Flagellar protein FlgN, a bacterial protein, offers a binder a helical surface where leucines and alanines lie among glutamines, arginines and a histidine. The chemical problem is to cover the greasy parts without leaving their polar neighbours buried and unpartnered. Our binder is a nanobody, numbered sequentially along its chain. Every structure and binding outcome here is an in silico prediction, not a measurement.

FlgN sequence: MGHAHEILSHLEALLVELQQIAWQQRAALVALRVGAVEAMTARQQLLLQELHRWQEQMRECLEHIEHEAELRRRWERLKVQAAELRRLLQLNRFLAQRAQQHTAALLEILVPHGYLYNQQA

Starting nanobody, our first lead: QVQLVESGGGLVQPGGSLRLSCAASRSIGDNYYVGWYRQAPGKERESVASHLSEGSTYYADSVKGRFTISRDNAKNTVYLQMNSLKPEDTAVYYCTTFDLGLFETSWGQGTQVTVSS

## Mutant 1: Y33N, E54L, F103N

The binder's Y33 in CDR1 rests on FlgN's Q49 and H52, while E54 in CDR2 grazes Q44. F103 in CDR3 nestles among the target's L11, L51, Q55, W75, K79 and A82. With all three replacements, the predicted complex seems far more loosely bound. No reliable pose emerges. Trading two aromatic rings for small amides probably sacrifices packing, though no single replacement can be blamed.

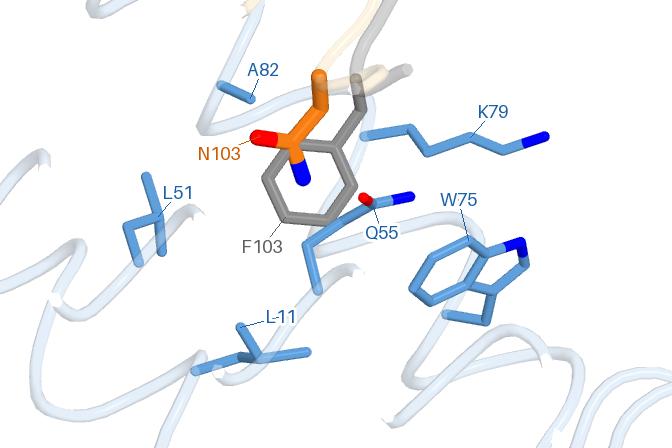
F103N overlaid on the earlier pose, with the old side chain gray, the new one orange, and FlgN's L11, L51, Q55, W75, K79 and A82 blue. Here and below, any dashes link polar atoms that lie close in one sampled model; the text goes by what most predictions agree on, which may be fewer bonds.

## Mutant 2: Y33R, Y58F, G101R

Besides Y33, this changes CDR2's Y58, which lies against FlgN's Q45, L46 and Q49, and CDR3's G101, which skims A83 and R86. Predicted affinity afterwards stands far below that of the current lead. The binder cannot be placed with confidence. Added arginines may crowd the interface or repel the target's R86, but the effects are inseparable.

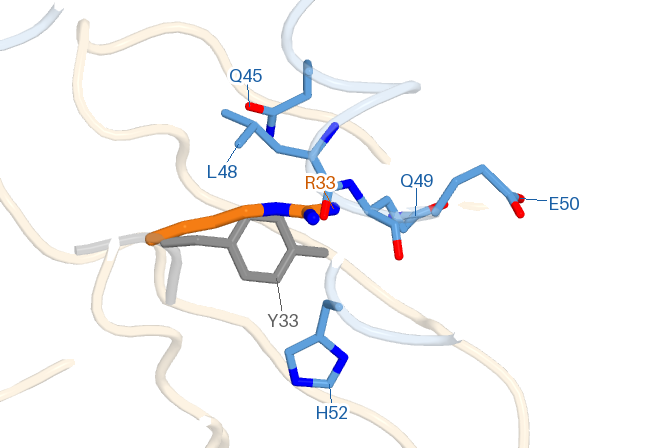
Y33R overlaid on the earlier pose, beside FlgN's Q45, L48, Q49, E50 and H52.

## Mutant 3: Y32D

Y32 in CDR1 has no lasting contact with FlgN. If we introduce Y32D, we see essentially steady predicted binding. The aspartate just reaches the target's R86, while the binder's L100 loses A82. The charges match, but the contact may be too marginal to count.

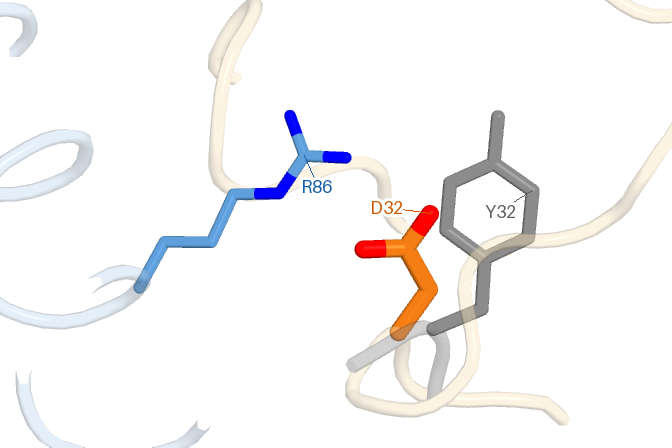
Y32D near FlgN's R86.

## Mutant 4: Y58N

This time Y58, lying on FlgN's Q45, L46 and Q49, changes alone. Incorporating Y58N is not expected to alter affinity much. Asparagine only brushes Q49, so the ring seems dispensable in this background.

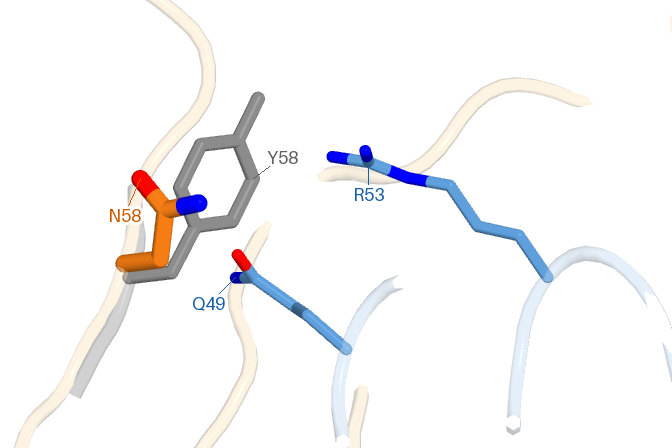
Y58N near FlgN's Q49 and R53, with the old binder overlaid on the new pose.

## Mutant 5: G29N, Y32D, Y33W

In CDR1, G29 grazes FlgN's R93, Y32 has no stable partner, and Y33 covers Q49 and H52. Here the trio raises predicted binding and becomes the current lead.

N29 hydrogen-bonds to the target's R86, which D32 brushes. W33 keeps the tyrosine's partners, reaches L48 and hydrogen-bonds to Q45. Elsewhere, the binder's S56 gains a backbone hydrogen bond to Q45, while its Y37 loses H52 and its L52 loses Q45. A broad ring with an NH donor plausibly suits this mixed patch, but this mutant cannot apportion credit.

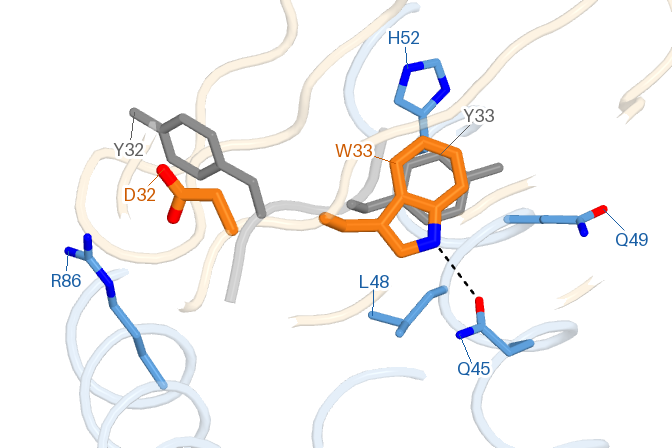
Y33W and Y32D with FlgN's Q45, L48, Q49, H52 and R86.

## Mutant 6: S53N

In the current lead, CDR2's S53 makes only glancing contact with FlgN's R93. S53N strengthens predicted binding to the target and is carried forward. Asparagine touches R93 just as lightly, while the binder's D30 settles against R93 and F103 loses K79. These shifts do not clearly explain the gain.

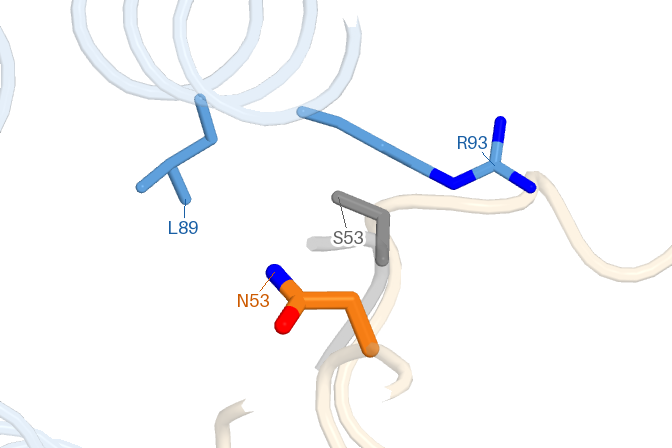
S53N near FlgN's L89 and R93.

## Mutant 7: Y58N

Y58 now rests against FlgN's Q45 and Q49. With Y58N in this background, the modelled complex seems more loosely bound. Asparagine hydrogen-bonds to Q49 but gives up Q45. The binder's S56 also loses its backbone bond to Q45, while L100 regains A82. Since the same replacement is neutral in mutant 4, the ring's value apparently depends on its surroundings.

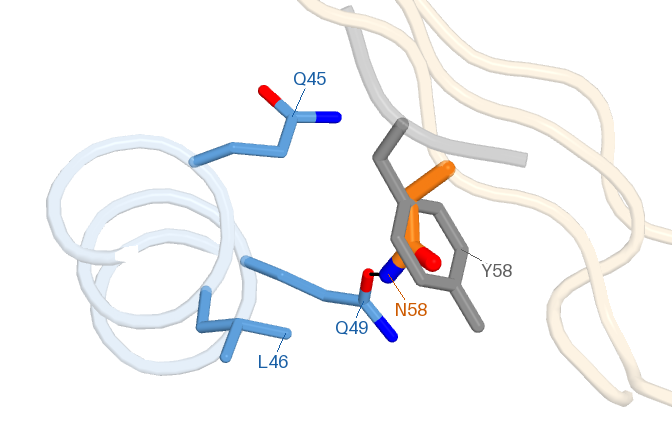
Y58N beside FlgN's Q45, L46 and Q49.

## Mutant 8: S56G

S56 in CDR2 hydrogen-bonds to FlgN's Q44 and Q45. Computed affinity after S56G stands about level with that of the current lead. Glycine merely skims T41 and Q45. The binder's S50 gains a hydrogen bond to Q49, and D30 loses its salt bridge to R93. The serine's bonds may be worth little more than bonds to water.

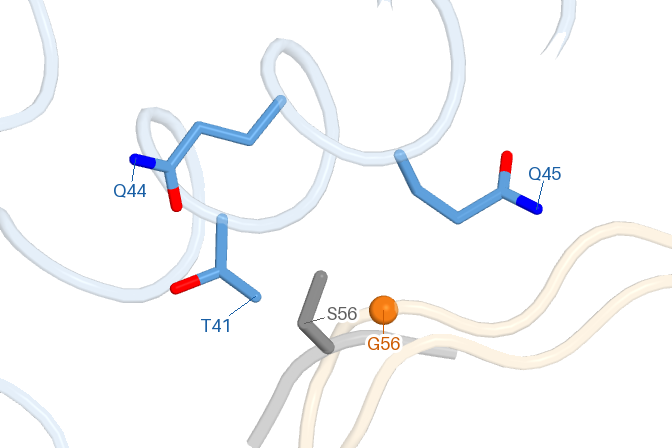
S56G near FlgN's T41, Q44 and Q45.

## Mutant 9: T96D

T96 in CDR3 sits against FlgN's H52 and hydrogen-bonds to it. If we introduce T96D, the prediction is much looser binding. No dependable pose remains. Burying a carboxylate beside a possibly neutral histidine probably costs more than any hydrogen bond repays.

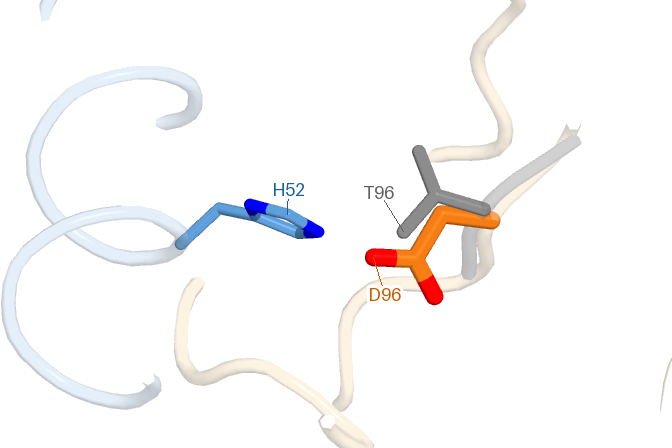
T96D overlaid on the earlier pose, beside FlgN's H52.

## Mutant 10: N29T

The binder's N29 now leans on FlgN's R86. Incorporating N29T should leave predicted affinity about where it is. Threonine hardly reaches R86, suggesting that this contact contributes little.

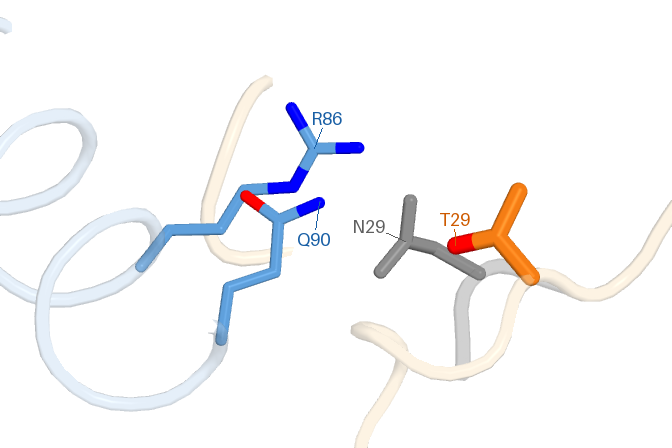
N29T near FlgN's R86 and Q90.

## Mutant 11: W33Y

W33 spans FlgN's L48, Q49 and H52 and hydrogen-bonds to Q45. Here restoring tyrosine lowers predicted binding. Only Q49 and H52 stay in contact. This isolates position 33, and suggests that tryptophan earns its place by reaching both the leucine and Q45.

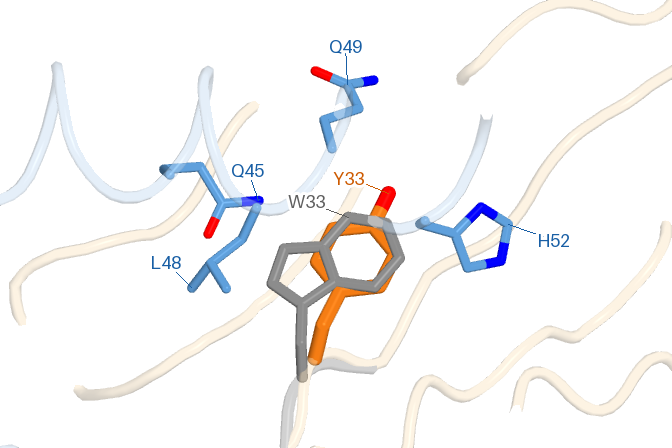
W33Y with FlgN's Q45, L48, Q49 and H52.

## Mutant 12: F98L

F98 in CDR3 presses against FlgN's L51, H52 and Q55. F98L greatly strengthens predicted binding, and this mutant becomes the current lead. Leucine keeps L51 and H52 but releases Q55, and the binder's F103 recovers K79. The contacts change modestly for so large a gain. Perhaps the smaller, still hydrophobic side chain relieves crowding and lets the loop seat better.

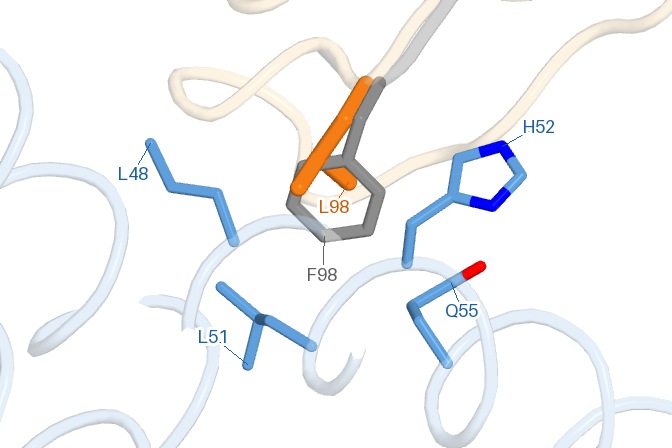
F98L among FlgN's L48, L51, H52 and Q55.

## Mutant 13: N29P

N29 still lies against FlgN's R86. With N29P, the modelled complex seems about as tightly bound. Proline only grazes R86. The binder's W107 gains packing with the target's E56, while T105 loses its hydrogen bond there. Position 29 again looks permissive.

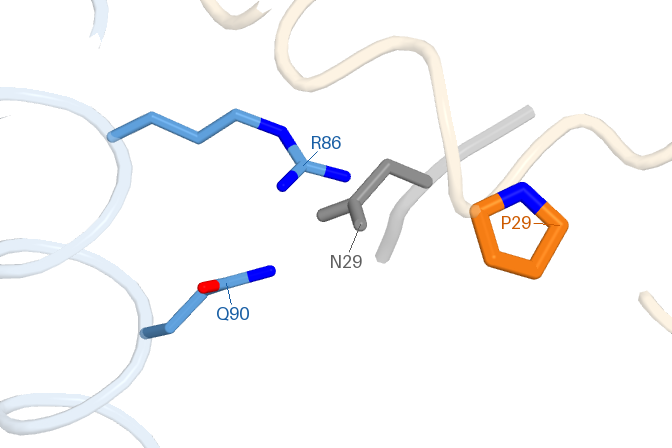
N29P near FlgN's R86 and Q90.

## Mutant 14: D30Q, Y58H, F103I

The binder's D30 contacts FlgN's R93, with a backbone hydrogen bond. Y58 covers Q45 and Q49, and F103 occupies its mostly hydrophobic patch. Predicted affinity after these replacements stands below that of the current lead.

Q30 hydrogen-bonds to R93, and H58 keeps Q45 and hydrogen-bonds to Q49. I103 picks up L78 but loses L11 and L51, while the binder's L100 loses L85 and R86. Poorer hydrophobic coverage is a plausible cause, although the other two replacements could contribute.

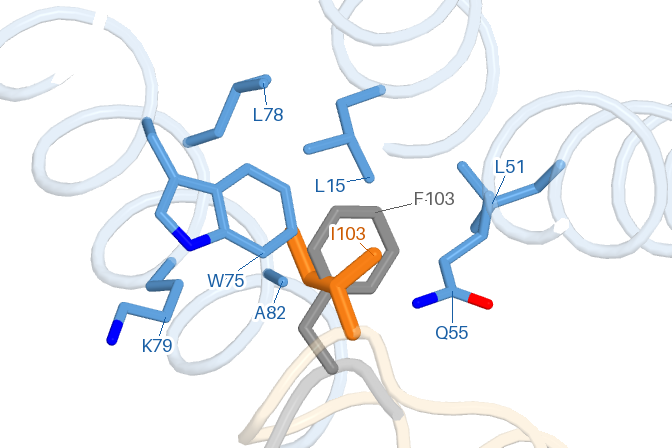
F103I among FlgN's L15, L51, Q55, W75, L78, K79 and A82.

## Mutant 15: D99G

D99 in CDR3 has only a faint contact with FlgN's R86. If we introduce D99G, we see far looser predicted binding. No trustworthy pose is found, which that contact hardly explains. Aspartate may hold the loop's shape or offset nearby positive charge, whereas glycine adds flexibility.

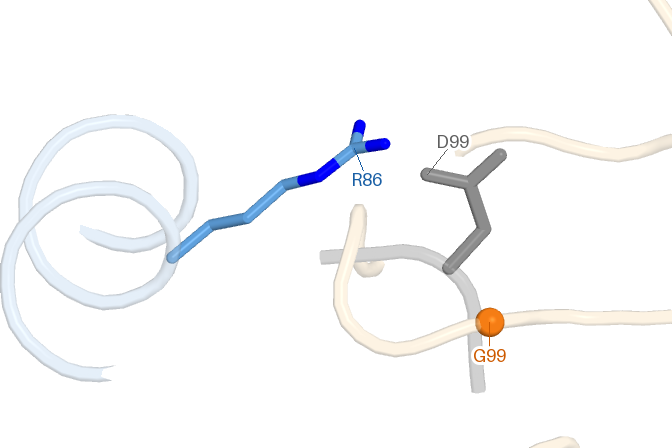
D99G overlaid on the earlier pose, near FlgN's R86.

## Mutant 16: L100F

L100 in CDR3 rests on FlgN's L85 and R86. Incorporating L100F is not predicted to shift affinity appreciably. Phenylalanine keeps both, adds L48 and L89, and forms a backbone hydrogen bond with A83. The cost of fitting the ring may cancel the extra contact.

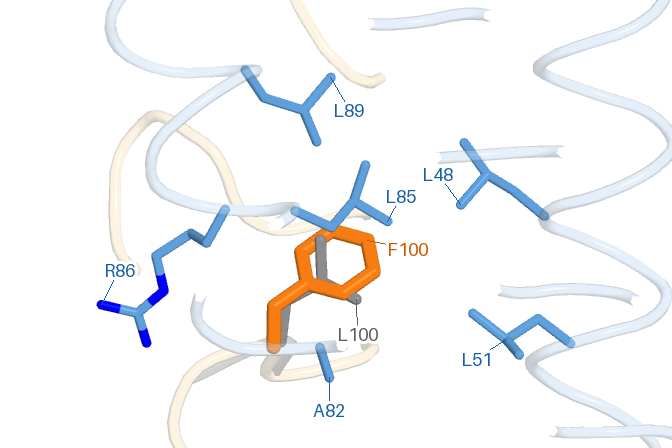
L100F among FlgN's L48, L51, A82, L85, R86 and L89.

## What FlgN wants from a binder

The best design is mutant 12, carrying G29N, Y32D, Y33W, S53N and F98L. It has a confidently modelled interface and far stronger predicted binding than the start.

Final nanobody: QVQLVESGGGLVQPGGSLRLSCAASRSINDNDWVGWYRQAPGKERESVASHLNEGSTYYADSVKGRFTISRDNAKNTVYLQMNSLKPEDTAVYYCTTLDLGLFETSWGQGTQVTVSS

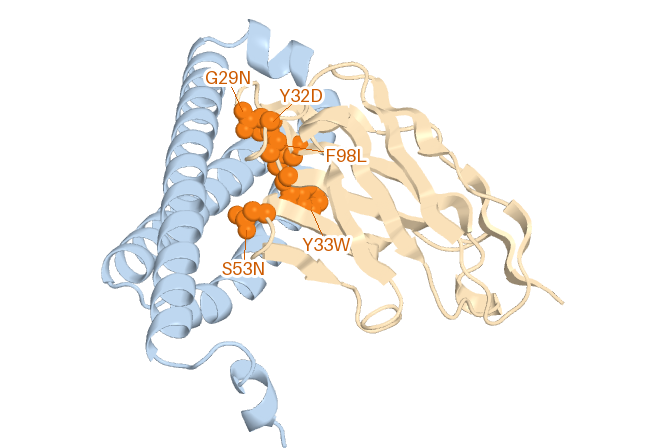
The final complex, with FlgN pale blue, the nanobody pale orange, and side chains that differ from the start as orange spheres.

The predictions favor a well-fitted hydrophobic core: tryptophan at binder position 33 across FlgN's Q45, L48, Q49 and H52, and leucine rather than phenylalanine at 98 against L51 and H52. Position 100 accepts either leucine or phenylalanine. F103 looks worth keeping against the target's L11, L51 and W75, although it is never tested alone.

Around that core, they favor the binder's T96 beside the histidine, Y58 over the glutamines, and N53 and D99 for less obvious reasons. The binder's D30 and D32 meet FlgN's R93 and R86, with a salt bridge from D32 in the final model, but neither has a demonstrated benefit. Positions 29 and 56 tolerate the replacements tried.

The predictions argue against aspartate at 96, glycine at 99, and shrinking the rings at 33 or 58 in the improved design. They also caution against choosing a side chain merely because it touches more of the target.